# Substitutions in a minibinder against a bacterial VOC family protein

The target is a VOC family protein from bacteria.

Target sequence: MEIRGLCPLLGVFDMPRSVRFYCDNLGFEIHQRSATYAVEDGVELFHWAWLRRDDAELMLNTAYDEGQRPDLENLMRVAAHQDTTLYLACPDVDGAYEELKAKGVSCEPPQTAWYGMRQLSMRDPDGFGVVLQWRAE

Starting minibinder: GRQVVIAQLEPGEPRVLLILSSDDDPDVYVWVVDVPGADPDAEDDEIEYLNPKKYRVDKDGKQEEVEATEEELEEALEIIREEIMEELRRLR

Folding the sequences together gives this model.
Amino acid sequence: MEIRGLCPLLGVFDMPRSVRFYCDNLGFEIHQRSATYAVEDGVELFHWAWLRRDDAELMLNTAYDEGQRPDLENLMRVAAHQDTTLYLACPDVDGAYEELKAKGVSCEPPQTAWYGMRQLSMRDPDGFGVVLQWRAE
Amino acid sequence: GRQVVIAQLEPGEPRVLLILSSDDDPDVYVWVVDVPGADPDAEDDEIEYLNPKKYRVDKDGKQEEVEATEEELEEALEIIREEIMEELRRLR
């Protein structure tokens, strides 16, 4: 059996918000997405996106019932997302920290884990963990 | 028990959830507070706690905003402040 990659699908409350986090902050690009179903304040709304940067991939899907996004996100779902963390291979973790700090992204300063990985940790808009890491030496 | 959850909505705009539960109550209570400007360099008096809202989540997952007393608000913000300051101390 050969497996040649991983592409998680994250359930998100607000697609534009998540796209800004992964694309504007983390430099992913939309490779494919679903059709626009509405435009609000000049922003196209769609339910699904496939994001890529270099070898990294993820998908976003709106996580609510058909029809309309509710006014209030599911708070217990946001809390539960803390059990899921994406680890992204990033050769220059300290440089990434300076770049994200300049953008105003809240993230912990890089730390070296006991198992030899330099790590930069943050949370996405829906509470999913995101860690940029590389071998410390 | 209690649990504090952080989510980053936009750069410099973390949102904090304080989840409160009890064995004696089937409902779960969640405070949602915006904490703009919380960063590793912020002093305790520079951090604002904005738009606090309290929600009740029943055992079926239905959630609704509920009113809170001034005492309940003060207690919730104190817990959140302690957790935010603990996080900022780790980052410095």

Every structure and outcome here comes from a predictive model, and none has been measured.

## Round 1: A7V + Q63F

A7V + Q63F scores far below the starting design. The variant cannot be placed reliably on the target. Binder Gln63 originally hydrogen-bonds to the backbone of target Glu73 and Leu75, which a phenyl ring cannot do, though A7V may also contribute.

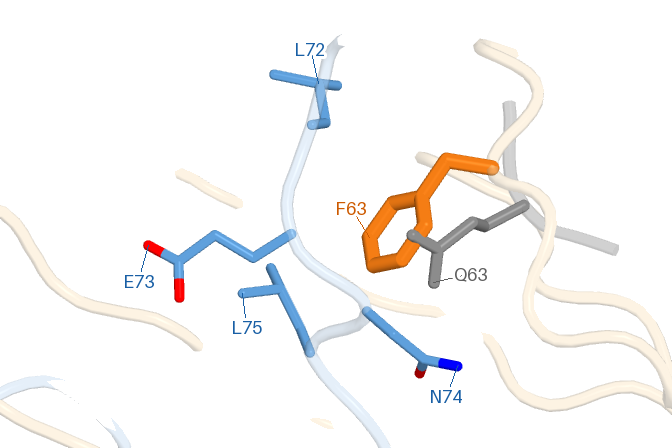
Q63F beside target Leu72, Glu73, Asn74 and Leu75, with the old side chain gray, the new one orange and the target blue. The close-ups each come from a single predicted structure, whose polar contacts are dashed; the text follows the consensus of the predictions, so the two can differ.

## Round 2: P14Y + N51P

P14Y + N51P is predicted to bind more tightly and becomes the running best. On the binder's second strand, Pro14 only grazes target Ser106, whereas Tyr14 rests against it and forms a hydrogen bond. That plausibly helps, but an indirect effect of binder Pro51, in a loop without steady target contact, cannot be excluded.

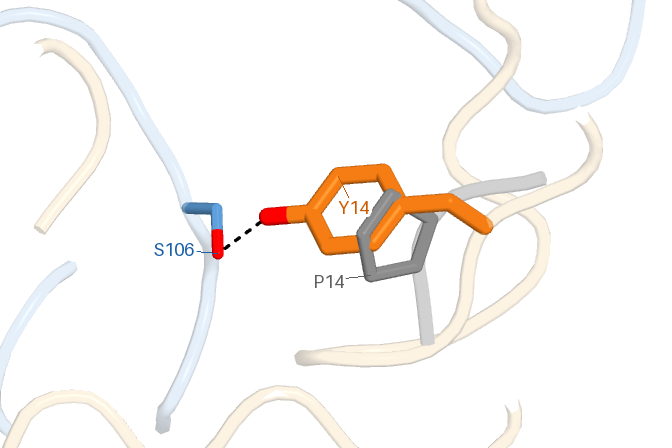
P14Y next to target Ser106.

## Round 3: L17E + V57I + R90L

L17E + V57I + R90L scores below the running best. Binder Glu17 inherits leucine's place against target Leu75 and Val78, probably a poor setting for a charge. Binder Ile57 still meets target Met76, while Leu90 largely gives up arginine's contact with target Glu108.

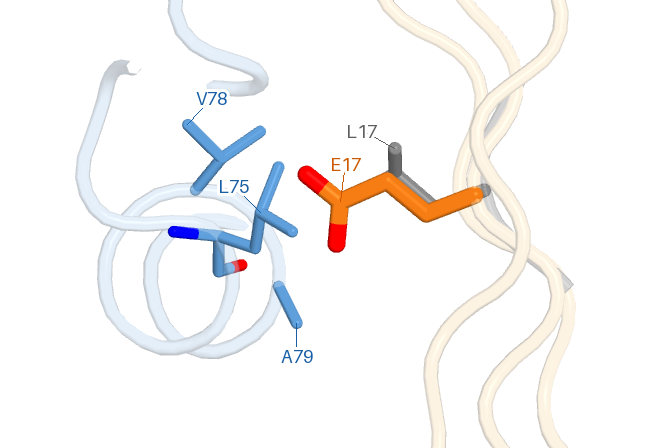
L17E with target Leu75, Val78 and Ala79.

## Round 4: Q8M + Q63M

With Q8M + Q63M, predicted binding is much weaker. The glutamines' hydrogen bonds to the backbone of target Ser106, Glu73 and Leu75 disappear, and binder residue 8 switches its backbone pairing from target Asp124 to Arg123. Both methionines still touch the target, suggesting that packing cannot replace the amides' bonds.

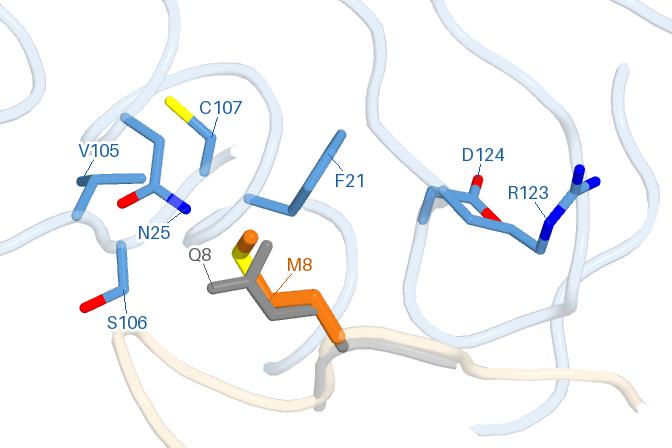
Q8M among target Val105, Ser106, Arg123 and Asp124.

## Round 5: K54R + R90Y + R92Q

K54R + R90Y + R92Q scores above the running best and is carried forward. In the binder's helix, residue 90 moves from target Glu108 to Pro109, a reasonable partner for a ring, and the backbone of binder Leu91 gains a hydrogen bond to target Ser106. Binder Arg54 has no steady contact and Gln92 only glancing ones, but no substitution is isolated.

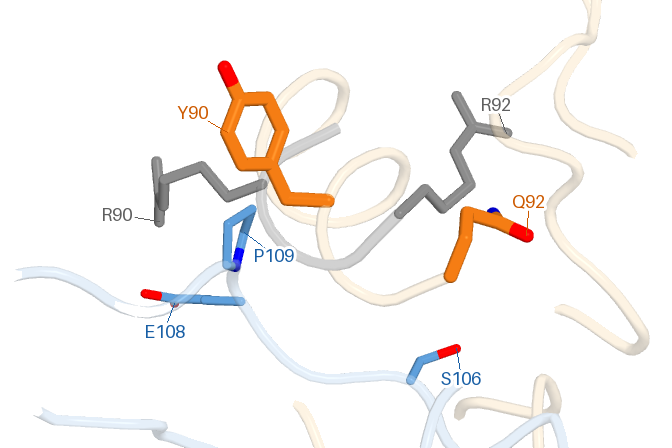
R90Y and R92Q near target Ser106, Glu108 and Pro109.

## Round 6: V5L + P11L + V28Q

V5L + P11L + V28Q is predicted to bind far more weakly. Binder Leu5 leaves target Ala79 for Arg123 and Gly127, and binder Gln28 sets a polar group against target Met76. Binder Leu11 loses proline's contact with target Gly104, and binder Gly12 its backbone bond there, perhaps because proline shapes this turn.

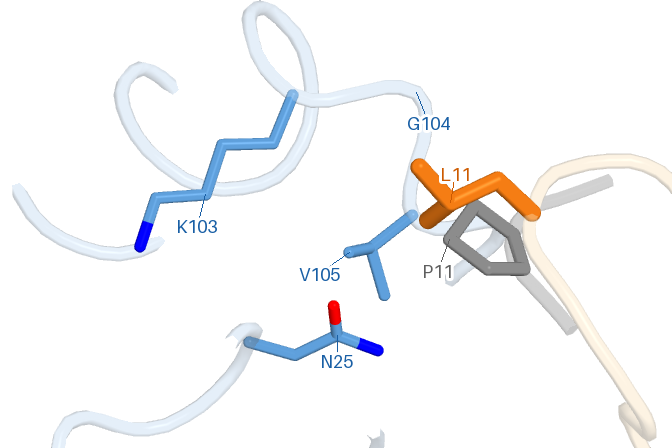
P11L beside target Lys103, Gly104 and Val105.

## Round 7: A7F + L17M + E87K

A7F + L17M + E87K falls far below the running best. This happens although binder Lys87 turns a like-charge pairing with target Glu108 into a salt bridge and binder Met17 keeps leucine's partners. Binder Phe7 reaches target Val78 and Arg123, and its bulk may disturb the first strand, where Gln8 loses its backbone bond to target Asp124.

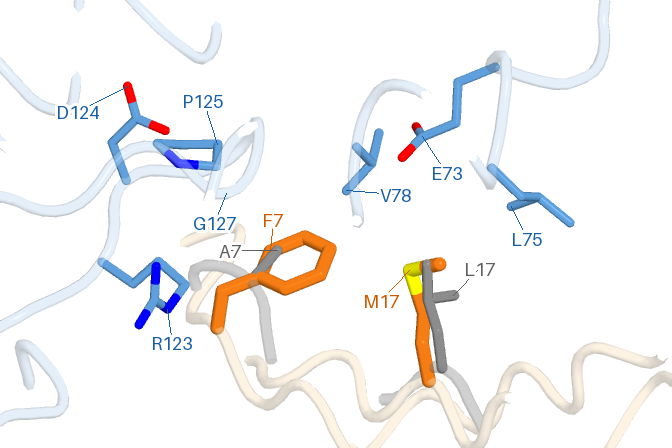
A7F and L17M with target Leu75, Val78, Arg123 and Pro125.

## Round 8: P11W + R15M + Y55P

Much weaker binding is predicted for P11W + R15M + Y55P. No dependable pose emerges, so only the old contacts offer clues: binder Pro11 against target Gly104 and Val105, binder Arg15 salt-bridged to target Glu73, and binder Tyr55 over target Leu72 and Leu75. Proline at 55 could also disrupt the fourth strand.

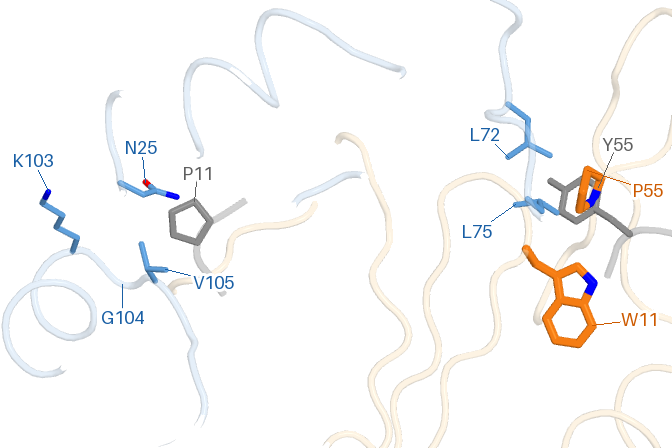
P11W and Y55P laid onto the earlier design's pose, near target Leu72, Leu75, Gly104 and Val105.

## Round 9: E10F + P11F + Y55F

E10F + P11F + Y55F scores far below the running best. Binder Glu10's salt bridge to target Arg20 is gone and the pose shifts, with the rings at 10 and 11 landing on target Pro125 and Phe21. Binder Phe55 keeps tyrosine's contacts, making it the less likely cause.

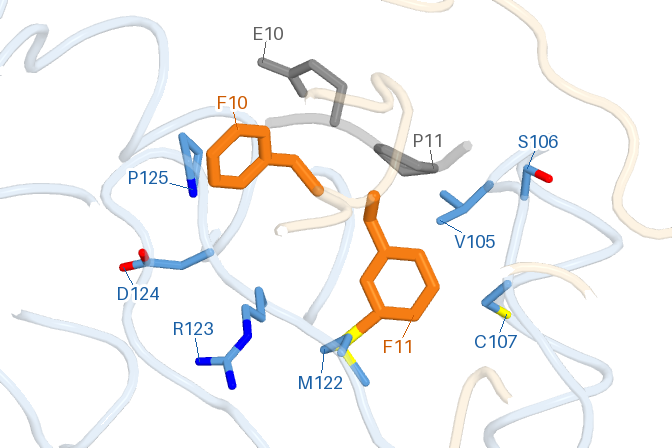
P11F and E10F near target Val105, Arg123 and Pro125, with the old binder laid onto the new pose.

## Round 10: E10T + Q63Y

E10T + Q63Y is expected to bind much more weakly. Its placement is too uncertain to read new contacts. Threonine cannot keep the salt bridge to target Arg20, and tyrosine probably cannot reproduce glutamine's bonds to the target backbone. Either loss could matter.

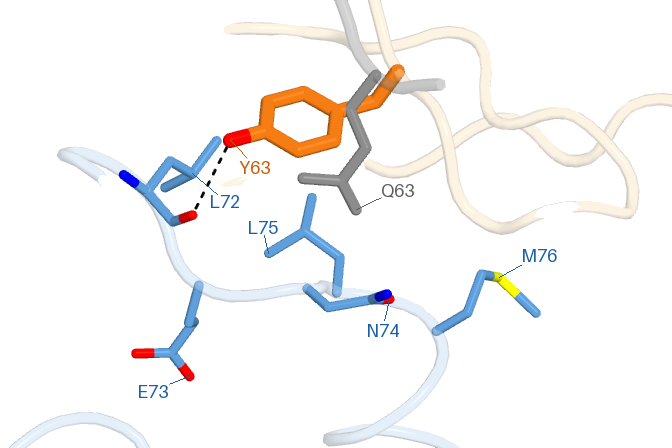
Q63Y beside target Leu72 through Met76.

## Round 11: A7M + E87V

A7M + E87V comes in below the running best. Binder Val87 removes a like charge near target Glu108, while binder Met7 spreads beyond target Pro125 to Val78, Arg123, Asp126 and Gly127. These gains may not offset losses elsewhere, including binder Leu17's contact with target Leu75.

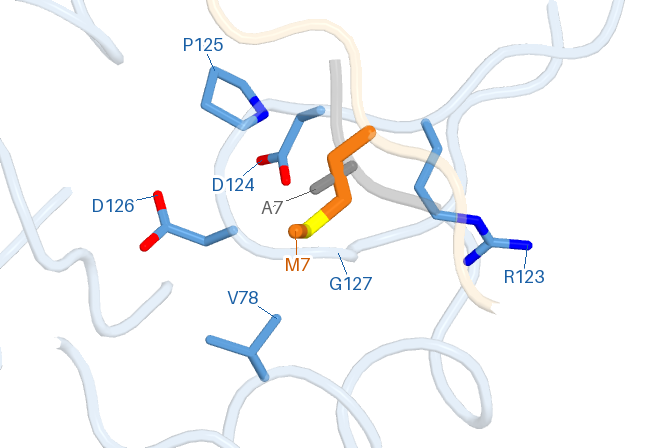
A7M among target Val78 and Arg123 through Gly127.

## Round 12: Q3K + A7Q + L91Q

Q3K + A7Q + L91Q scores about level with the running best and is not kept. Binder Gln7 adds hydrogen bonds to target Glu73 and the backbone of target Pro125. Meanwhile, binder Lys3 loses the hydrogen bond to target Gln82, and binder Gln91 drops leucine's contact with target Cys107. Gains and losses may cancel.

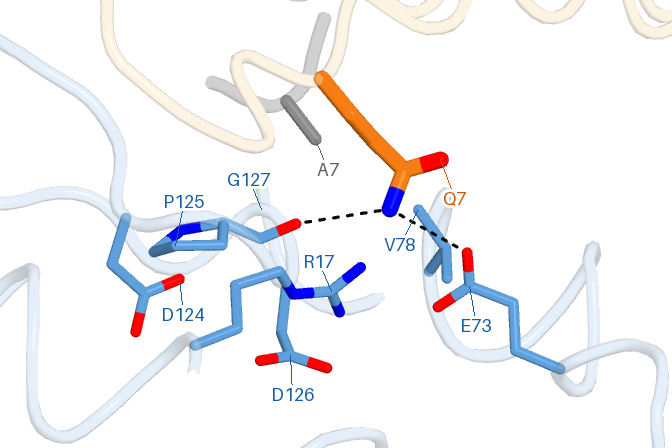
A7Q with target Glu73, Val78 and Pro125.

## Round 13: P11E + V30Q

For P11E + V30Q, modelled binding is far weaker. No trustworthy complex results. The binder loses the turn proline facing target Gly104, and its third strand trades a valine lying against target Leu75 for a polar amide. Both are plausible causes.

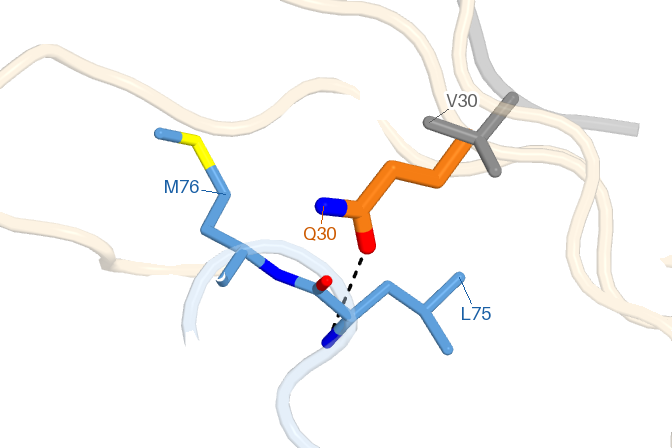
V30Q near target Leu75 and Met76.

## Round 14: Q8R + L17V

Q8R + L17V lands far below the running best. Binder Arg8 lies against target Phe21 and Val105 without glutamine's hydrogen bonds. Binder Val17 seems too short for leucine's site, only brushing target Leu75 and missing Val78.

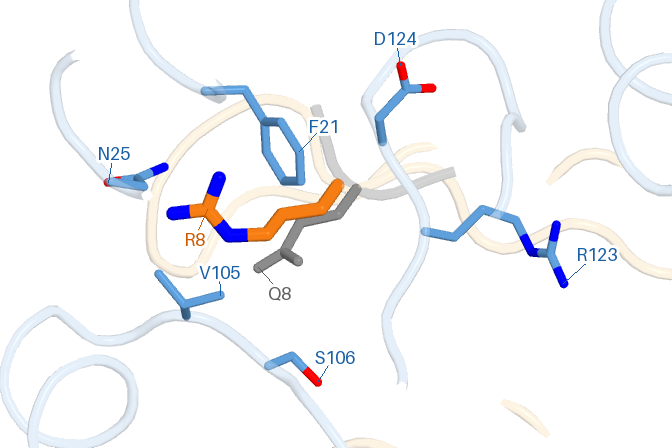
Q8R among target Phe21, Val105, Ser106 and Asp124.

## Round 15: A7R + D39T

A7R + D39T is predicted to bind more tightly and takes over as the running best. Where alanine only rests on target Pro125, binder Arg7 hydrogen-bonds to that backbone, contacts target Val78 and Gly127, and forms a salt bridge with target Glu73. Binder Glu10 gains a bridge to target Arg17, while Thr39, in a binder loop, has no steady contact.

Arg7 is the likelier contributor, apparently because its long chain ends in a complementary charge. The backbone bond to target Asp124 disappears here too, so that loss alone is unlikely to explain earlier setbacks.

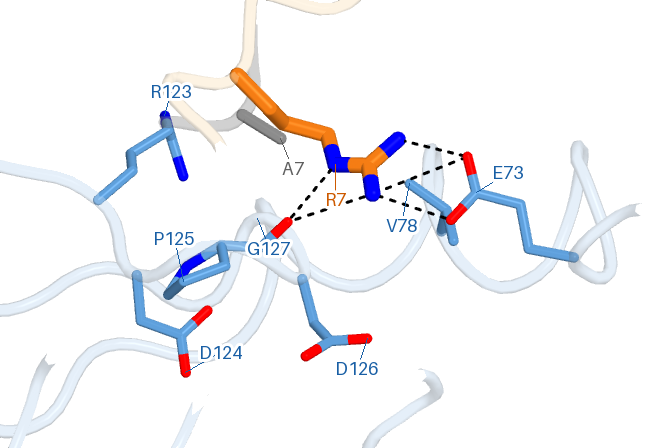
A7R with target Glu73, Val78, Pro125 and Gly127.

## Round 16: I84F + E87Y + Y90R

I84F + E87Y + Y90R scores above the running best and replaces it. All three sit in the binder's helix. Restored Arg90 gives up tyrosine's contact with target Pro109 but forms a salt bridge with target Glu108. Binder Tyr87 skims target Ser106, and binder Phe84 makes no lasting contact. Since round 5 improves while removing this arginine, its value may depend on context, such as losing the nearby acid at 87.

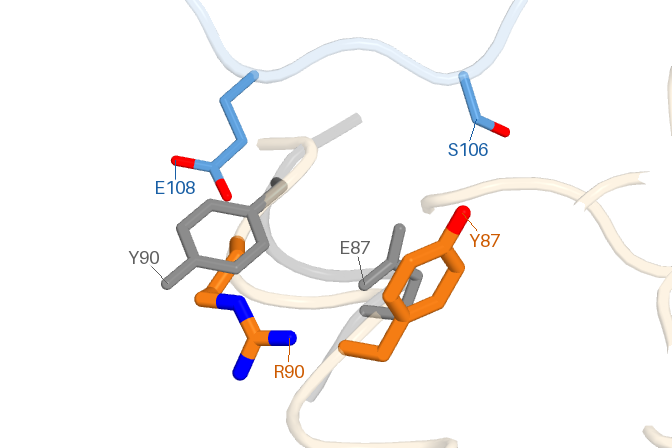
Y90R and E87Y beside target Ser106 and Glu108, with the old binder laid onto the new pose.

## Round 17: Q8F + V32A

Q8F + V32A is predicted to bind much more weakly. Binder Phe8 still lies against target Val105 and Ser106 but forfeits the hydrogen bonds to target Gly104 and Ser106. Binder Ala32 no longer reaches target Leu75, so both polar and hydrophobic losses may count.

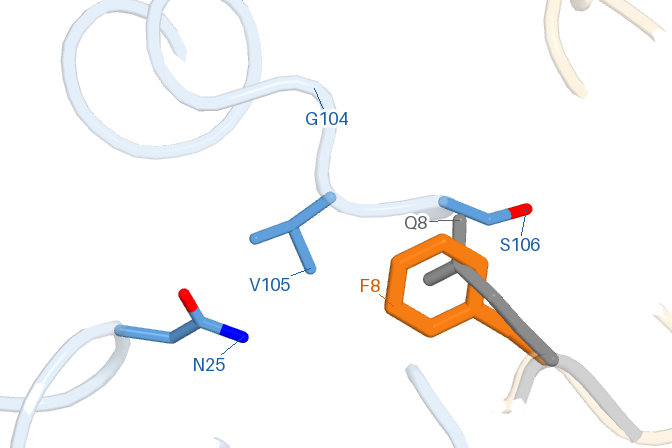
Q8F next to target Gly104, Val105 and Ser106.

## Round 18: R7A + Q8E + E10D

R7A + Q8E + E10D scores below the running best. Binder Ala7 loses the salt bridge to target Glu73, and the shorter Asp10 reaches target Arg20 but not Arg17. Binder Glu8 keeps hydrogen bonds to target Ser106 but not Gly104. The thinner polar network probably explains the decline.

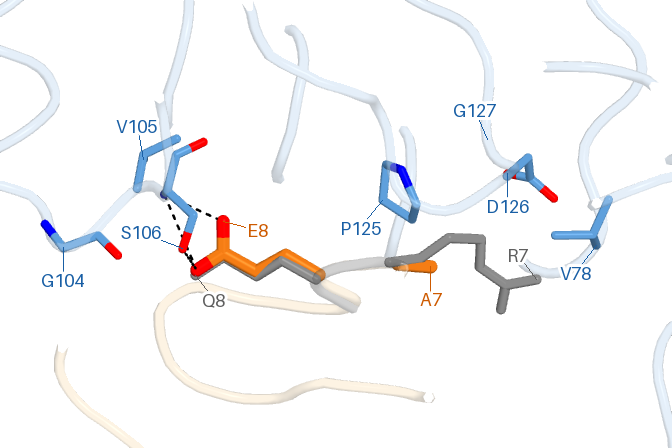
Q8E and R7A with target Val78, Gly104, Ser106 and Pro125.

## The overall best design

The round 16 design is best overall and scores far above the start, with a confidently predicted interface. It carries A7R + P14Y + D39T + N51P + K54R + I84F + E87Y + R92Q.

Final sequence: GRQVVIRQLEPGEYRVLLILSSDDDPDVYVWVVDVPGATPDAEDDEIEYLPPKRYRVDKDGKQEEVEATEEELEEALEIIREEFMEYLRRLQ

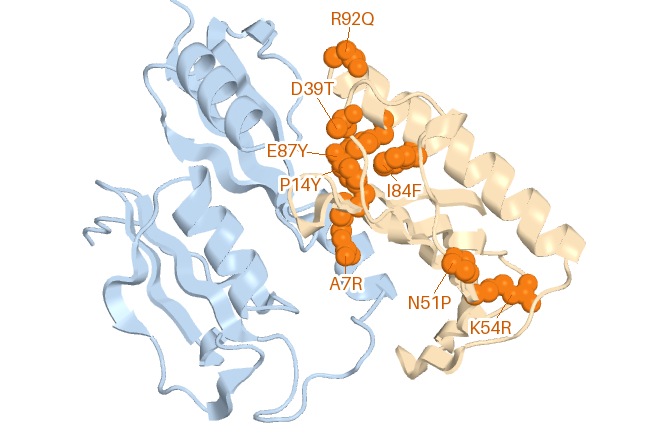
The final complex, with the target pale blue, the binder pale orange and side chains that differ from the start as orange spheres.

## What this target wants from a binder

Because substitutions always come in groups, preferences at single positions are inferences. On the binder's first strand, the predictions favor polar side chains with reach: Arg7 for target Glu73, Gln8 for target Gly104 and Ser106, and Glu10 for target Arg17 and Arg20. They also favor binder Pro11 in the turn, binder Tyr14 bonding to target Ser106, and binder Gln63 bonding to the backbone of target Glu73 and Leu75.

Target Leu75 suits hydrophobic cover from binder Leu17, Val30, Val32 and Tyr55, and target Met76 from binder Ile19, Val28 and Val57. In the binder's helix, Arg90 and Leu91 supply charge and packing for target Ser106 through Glu108.

The predictions disfavor hydrophobic bulk at binder position 7, replacing the glutamines at 8 and 63 or the proline at 11, removing or shortening the acid at 10, and placing polar or smaller side chains in the hydrophobic patch facing target Leu75.